The target is a TetR family transcriptional regulator C-terminal domain-containing protein from Streptomyces.

Target sequence: MAALHTTLTAENLQPGSVLHTWFRDRGRALRTHLSDLFTRAVADGSVRPGLDPVVLAAETAAFLEGAHLLWLLDPEQVDLVGIHRSYFEGLAARLRP

Starting binder sequence: MTEEEKFRILAKKFGFSDEETEKFAKIFKEALKEVDPDDENSFIDYILEYGLENGKLDVESALKMFFLLYMFLILAKNPELFDKLVKQ

Co-folded model of the target and the binder:
């Protein structure tokens, strides 16, 4: 099955289309987790009114995915923990009423 | 080193207090009994829902836990880099 699927894909659709689906679905899951958290925060008054949970989730996900990529490419110079902490602290300050 | 021990070290490097680290580590340990961390979405879902629904996490704490989990799962796929970071 996997070999037959790959053969039919190789002519016109690269294995990248399967990888594309995996990355898209992973990104959707990430944004869904974040959007749910931000929606709960708006609903319970923990954050400033007027924040858009969907936009905020996309912004945060872009950071998380970008930090992951940078770290994989350059783990010796990218301070994974430090940049996540710095981003989180800025995000938290931005969210407070 | 167990996964829980690595998680605790990561939490402390992130800057969480001893109290926050213990709270998050207990939730993490319970999740390891219930969900395979290789199923990352289910693992994250379990931890966040368990913490939020049992009143163990307010929303800000859940966001902190989410960042920590995201980093942990990245590092878990790269064990040599994880071990290096832990030993710093």
């Amino acid at each position: 099955m996997a070999a037959l699927h790959t053969t039919l894909t190789a002519e016109n659709l690269q294995p990248g289309s399967v990888l594309h689906t995996w990355f898209r679905d992973r990104g959707r899951a990430l944004r869904t987790h974040l959007s749910d958290l931000f929606t709960r925060a708006v609903a319970d008054g923990s954050v400033r009114p007027g924040l858009d949970p969907v936009v905020l989730a996309a912004e945060t996900a872009a950071f998380l995915e970008g930090a992951h990529l940078l770290w994989l490419l350059d783990p010796e110079q990218v301070d994974l923990v430090g940049i996540h902490r710095s981003y989180f602290e800025g995000l938290a300050a931005r969210l407070r009423p | 080193m167990t996964e829980e021990e690595k998680f605790r070290i990561l939490a402390k490097k992130f800057g969480f207090s001893d109290e926050e680290t213990e709270k998050f580590a207990k939730i993490f340990k319970e999740a390891l009994k219930e969900v395979d961390p290789d199923d990352e979405n289910s693992f994250i879902d379990y931890i966040l829902e368990y913490g939020l629904e049992n009143g163990k996490l307010d929303v800000e704490s859940a966001l902190k836990m989410f960042f920590l989990l995201y980093m942990f799962l990245i590092l878990a796929k790269n064990p040599e880099l994880f071990d290096k970071l832990v030993k710093q």

All structures and binding effects here come from computation rather than measurement.

For the binder carrying V59→R and K64→V, predicted association is strongly disfavored relative to the starting sequence. Both changes lie in helix 4. The binder's V59 rests against target R40 and A41; arginine adds a salt bridge to target D44 but brings its positive charge close to R40, a possible source of repulsion. Valine at 64 keeps the lysine's contact with target F88. The starting design remains the parent sequence.

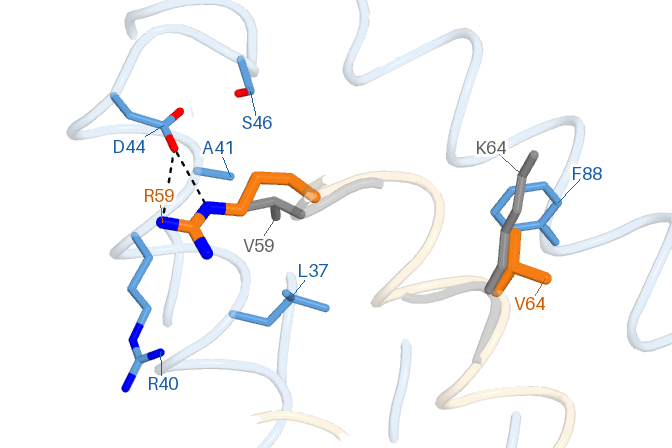
V59→R and K64→V near target R40, D44 and F88, with old side chains in gray, new ones in orange and target residues in blue. Throughout, dashed lines are the polar contacts of just the one model drawn; the discussion ignores those that don't recur across predictions.

With K13→L and L63→E, the predicted binding call is much weaker, and the complex cannot be placed reliably. In the parent sequence, K13 of helix 1 hydrogen-bonds through the backbone to target R85, while L63 of helix 4 lies against target F38 and F88. A carboxylate between those rings would be costly to bury, which may explain the loss. Neither change is kept.

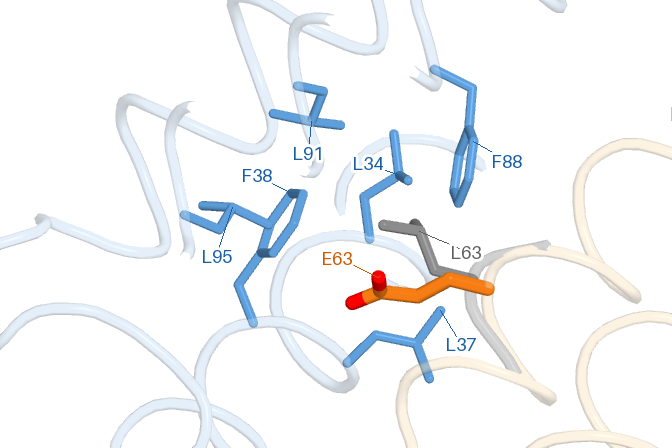
L63→E near target F38 and F88, with the variant laid onto the earlier design's pose.

The modelled consequence of I44→L and F66→R is greatly weakened binding, again without a dependable pose. The binder's I44, in helix 3, touches target H33, and F66, in helix 4, covers target L30, H33 and L34. Putting a charge on that largely hydrophobic patch is the likelier problem, since leucine closely resembles isoleucine. The parent sequence stands.

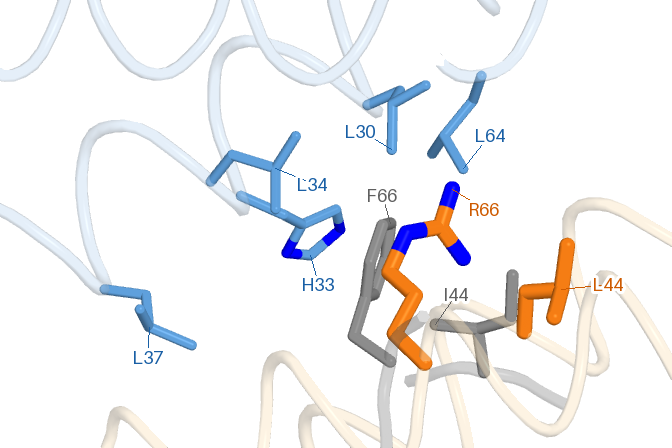
F66→R and I44→L near target L30, H33 and L34.

For the binder carrying E40→K and I44→V, both in helix 3, predicted association is disfavored. Reversing the charge at 40 removes a salt bridge to target R26, while the shorter valine still reaches target H33. The binder's E49 also loses its bridge to target R40. Poorer charge pairing plausibly contributes, and both changes are dropped.

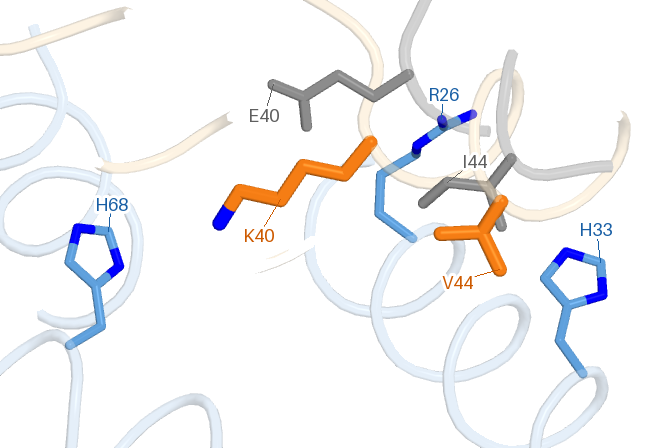
I44→V and E40→K near target R26 and H33.

F66→M with L81→V also draws a weaker predicted binding call. Methionine keeps target H33 and L34 but loses L30. In helix 5, valine keeps target W71 but no longer reaches P75. Both replacements are hydrophobic, so reduced coverage may be the cost. The parent sequence stays.

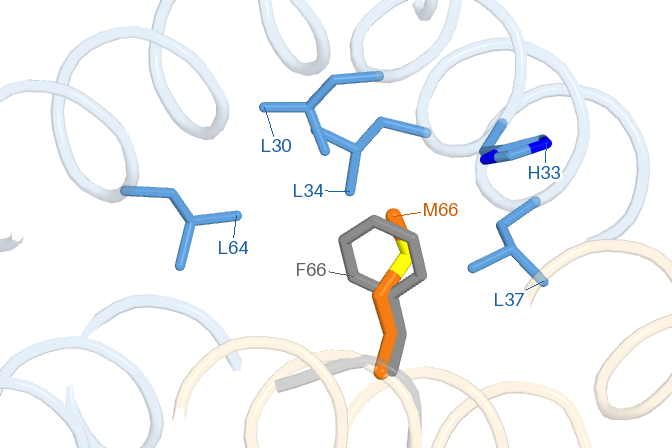
F66→M near target L30, H33 and L34.

The computed consequence of M71→L and N78→H is strengthened binding. In helix 4, leucine meets the same target residues as methionine, L80, V81 and H84, with a less flexible side chain. In the following loop, histidine extends the asparagine's contact with target W71 to A2 and L72. Either could help, and the gain comes even though the binder's E60 loses its salt bridge to target R96. This variant becomes the parent sequence.

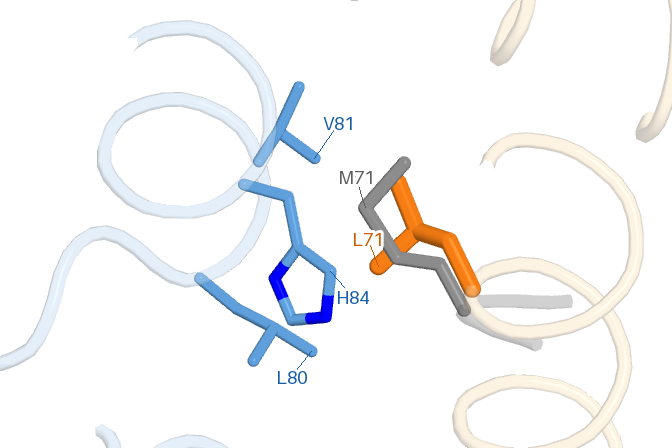
M71→L near target L80, V81 and H84.

For the binder carrying K64→N and L85→F, predicted association is strongly disfavored. Asparagine loses target F88, perhaps because it lacks the long aliphatic stretch that lysine can lay against a ring. In helix 5, phenylalanine simply retains the leucine's contact with target V81. The lost contact points tentatively to position 64, and neither change is adopted.

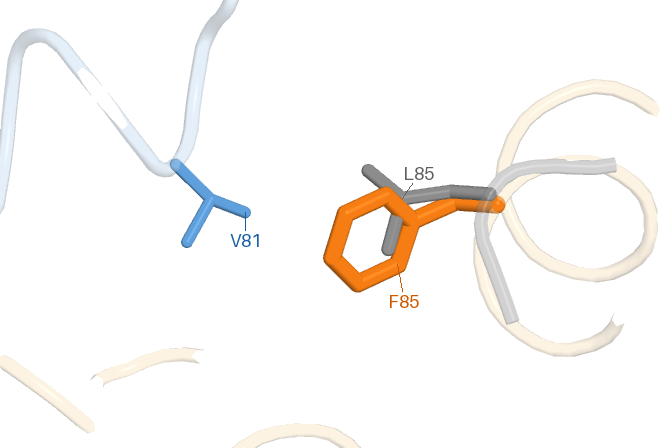
L85→F beside target V81.

With K13→W, F14→Y and E40→Q, the predicted binding call falls sharply. Tryptophan keeps the backbone bond to target R85 and adds V81. Tyrosine preserves the helix 1 contacts with target H84, R85 and F88 and adds a hydrogen bond to the H84 backbone. Glutamine gives up the salt bridge to target R26, and the binder's L75 loses target L80. These contacts do not readily explain so large a drop. The parent sequence holds.

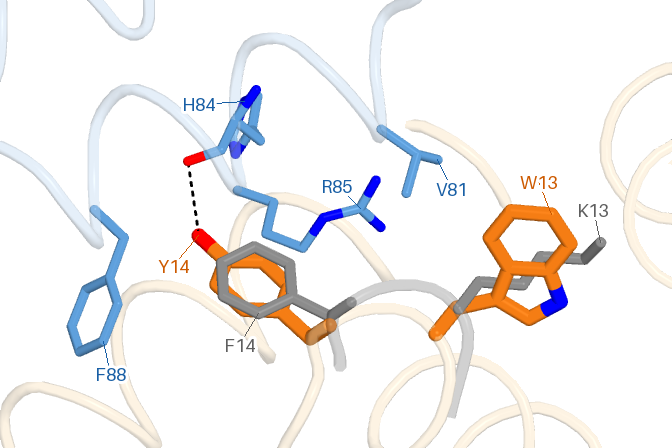
F14→Y and K13→W near target V81, H84, R85 and F88.

The expected consequence of F16→S and L81→K is stronger binding. Loop position 16 has no lasting target contact before or after. Lysine at 81 touches target W71 and P75 as leucine does, suggesting that reach matters more here than a wholly nonpolar side chain. Elsewhere, the binder's E60 regains target R96 and meets A92, and its L63 gains target L91, so the benefit may be indirect. Both changes enter the parent sequence.

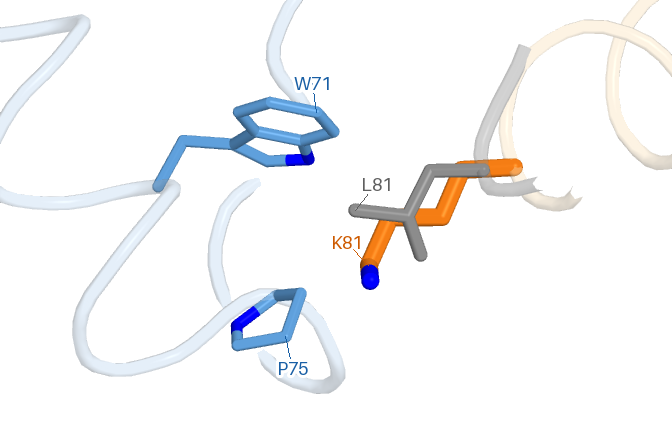
L81→K near target W71 and P75.

For the binder carrying F14→I and L63→E, predicted association is strongly disfavored. Isoleucine trades the ring's packing against target H84, R85 and F88 for contact with V81 and a backbone bond to R85. Glutamate only grazes the hydrophobic pocket where leucine meets target F38, F88 and L91. Both changes loosen the hold around F88, a plausible cause, and both are discarded.

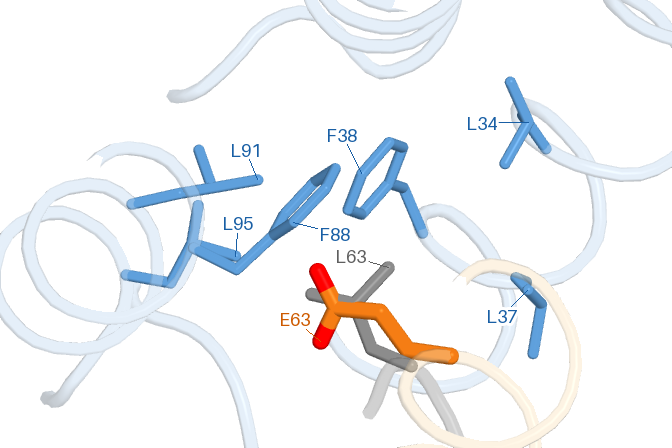
L63→E near target F38, F88 and L91.

A62→V with L63→N, adjacent in helix 4, gives a much weaker predicted binding call. Valine firms up the alanine's marginal contact with target L37, but asparagine keeps only target F88, losing F38 and L91. This suggests that even an uncharged polar group suits the pocket poorly. The parent sequence is retained.

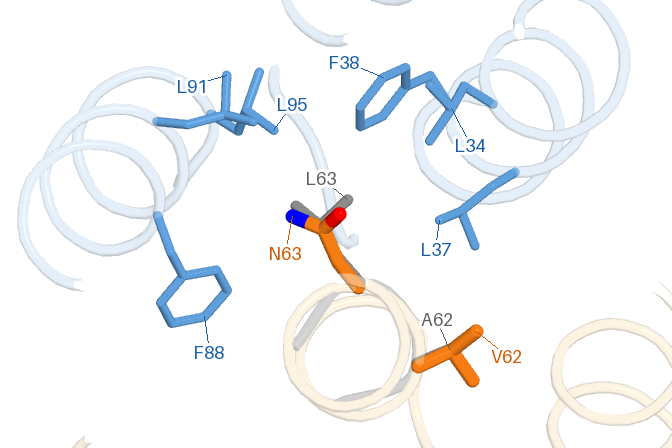
L63→N and A62→V near target L37, F38, F88 and L91.

The modelled consequence of D45→T and L52→F, both in helix 3, is roughly preserved binding. Threonine loses the aspartate's hydrogen bond to target H33 and only brushes it. Phenylalanine keeps the leucine's contact with target R40 and adds L37. The effects may cancel, or both may be small. The parent sequence does not change.

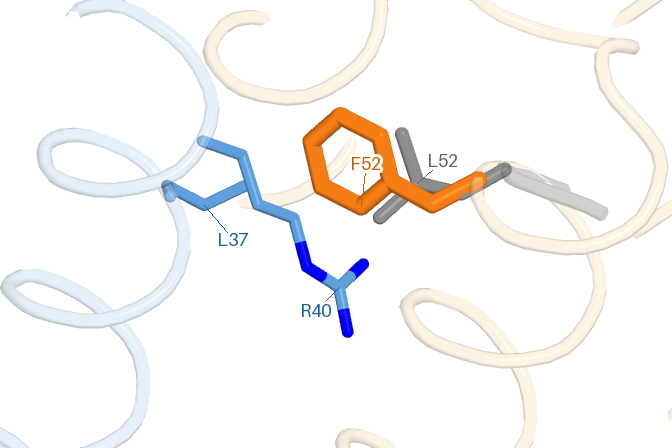
L52→F near target L37 and R40.

For the binder carrying F24→Y, K64→V and I74→E, predicted association is disfavored. Position 24, in helix 2, stays off the interface, and valine at 64 still touches target F88. In helix 4, I74 lies against target H68 and W71; glutamate hydrogen-bonds to H68 but loses W71. That polar bond may be a poor exchange for covering an indole ring, although the binder's E60 also loses target A92 and R96. None is carried forward.

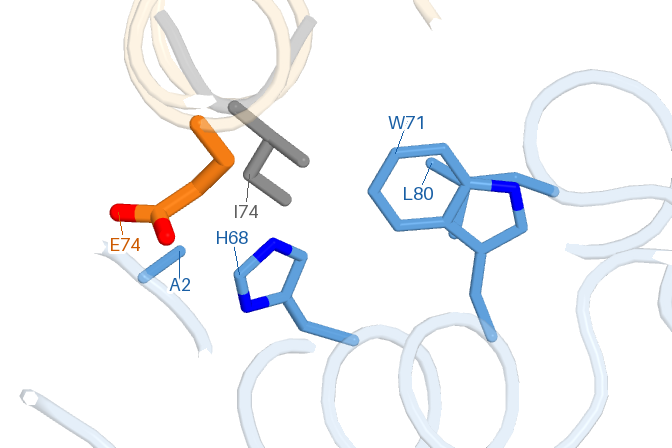
I74→E near target H68 and W71.

With V59→F, Y70→Q and L75→F, all in helix 4, the predicted binding call improves. Where V59 touches only target A41, phenylalanine also reaches L37, F38, S46, V47 and L95. Glutamine at 70 keeps target L64 but gives up L30, and phenylalanine at 75 adds target V81 to W71 and L80. Filling the mostly nonpolar hollow around 59 is an appealing explanation, though no change is tested alone. All three join the parent sequence.

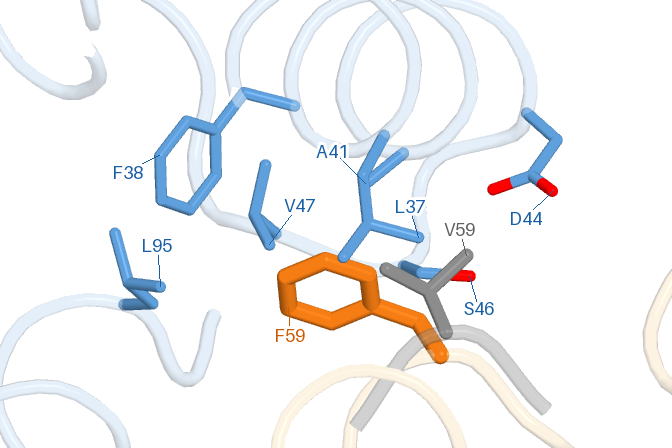
V59→F near target L37, F38, A41, S46, V47 and L95.

The computed consequence of N41→W and A62→Y is essentially preserved binding. In helix 3, tryptophan turns a glancing contact into packing against target A29, L30 and H33. Tyrosine lies against target L37 and hydrogen-bonds to H33. However, the binder's I44 and D45 both lose H33, so the new rings may merely substitute for existing contacts. The parent sequence stays.

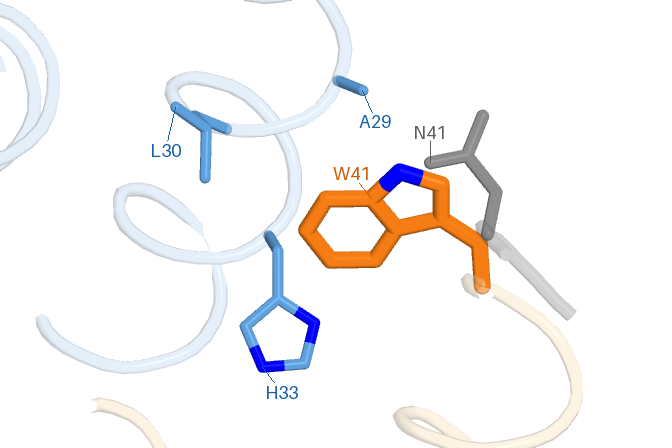
N41→W near target A29, L30 and H33.

For the binder carrying K13→P, K64→D and F67→I, predicted association is strongly disfavored. Proline touches target V81 but loses the backbone bond to R85 and may distort helix 1. Aspartate loses target F88. The binder's F67, in the middle of helix 4, contacts target T60, F63, L64, H84, Y87, F88 and L91, whereas isoleucine keeps only H84 and F88. Underfilling this pocket probably contributes, though each change could hurt. All are dropped.

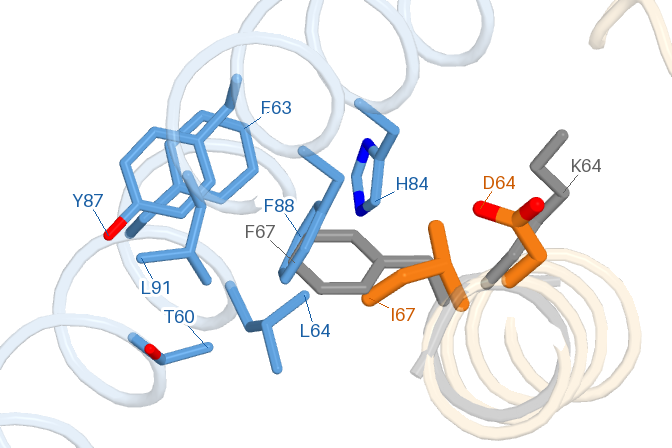
F67→I and K64→D near target T60, F63, L64, H84, Y87, F88 and L91.

L63→D with F67→Y yields a far weaker predicted binding call and no trustworthy arrangement of the complex. The changes would bring a carboxylate toward target F38, F88 and L91 and a hydroxyl into the neighboring pocket. Given the other polar replacements at 63, aspartate could suffice to explain this, leaving tyrosine's effect uncertain. The parent sequence stands.

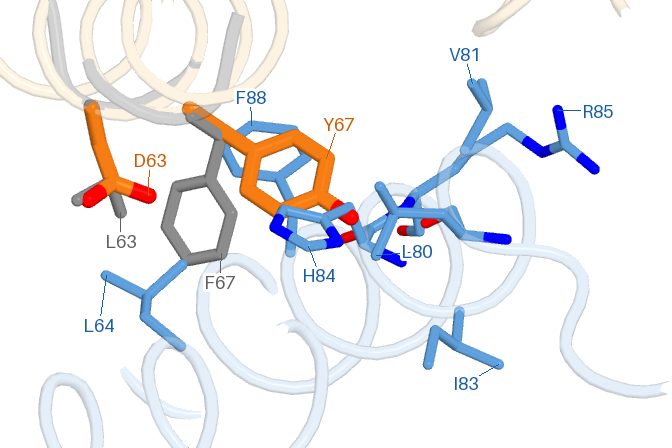
F67→Y and L63→D near target L64, H84 and F88, with the variant laid onto the earlier design's pose.

The expected consequence of K64→Y and L71→S is weakened binding. Tyrosine maintains contact with target F88. Serine hydrogen-bonds to target H68 but abandons L80, V81 and H84. The binder's K13 and F14 shift toward target V81 and away from R85, perhaps into the vacated space, suggesting that bulk at 71 helps position helix 1. Neither change is kept.

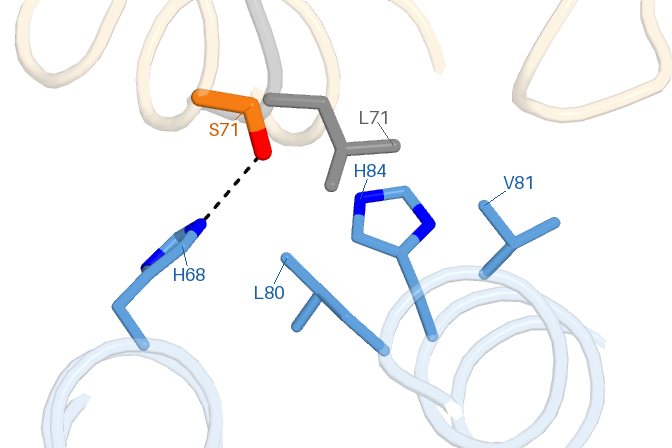
L71→S near target H68, L80, V81 and H84.

For the binder carrying E60→V, L63→F and L85→F, predicted association is on par with the parent sequence. Valine in helix 4 loses target A92 and the R96 salt bridge. Phenylalanine at 63 keeps target F38 and exchanges F88 and L91 for L37, A41 and L95, while the binder's F59 loses L37 and F38, so the rings appear to compete for space. Position 85 still touches target V81; its tolerance here strengthens the suspicion about K64→N. The parent sequence is unchanged.

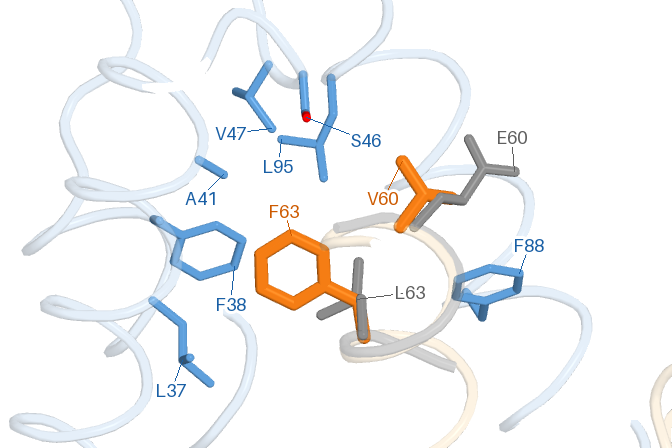
L63→F and E60→V near target L37, F38, A41, F88 and L95.

The best design carries F16→S, V59→F, Y70→Q, M71→L, L75→F, N78→H and L81→K. It has a confidently modelled interface and is predicted to bind far better than the starting binder.

Final binder sequence: MTEEEKFRILAKKFGSSDEETEKFAKIFKEALKEVDPDDENSFIDYILEYGLENGKLDFESALKMFFLLQLFLIFAKHPEKFDKLVKQ

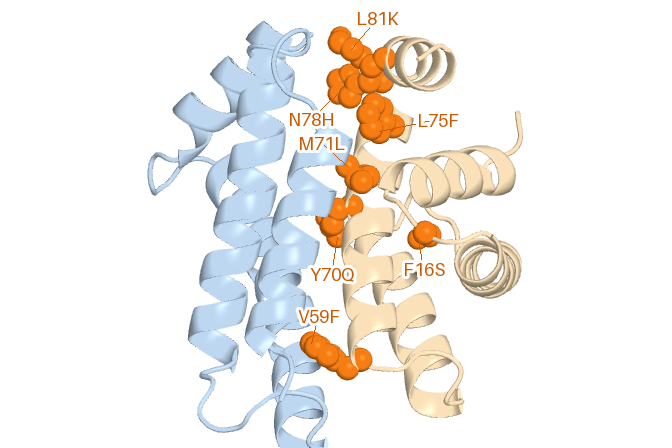
The whole final complex, with the target in pale blue, the binder in pale orange and side chains that differ from the start as orange spheres.

The predictions favor a hydrophobic face on the binder's helix 4, although every round combines changes and individual credit remains an inference. They favor phenylalanine at 59 against target L37, F38 and L95; leucine, or possibly phenylalanine, at 63 against target F38; phenylalanine at 66 over target L30, H33 and L34; and phenylalanine at 67 in the pocket including target L64, Y87 and F88. Binder L71, I74 and F75 extend this face across target H68, W71, L80, V81 and H84.

Around that core, the predictions favor keeping binder F14 and K64 against target F88, with histidine at 78 and a side chain as long as lysine or leucine at 81 beside target W71. Binder positions 41, 45, 52, 60, 62 and 85 appear more permissive. The changes to avoid are polar or charged groups at 63, arginine at 59 or 66, smaller side chains at 66, 67 or 71, and short polar residues at 64. Trading hydrophobic contact at 71 or 74 for a hydrogen bond to target H68 is also disfavored in the variants modelled.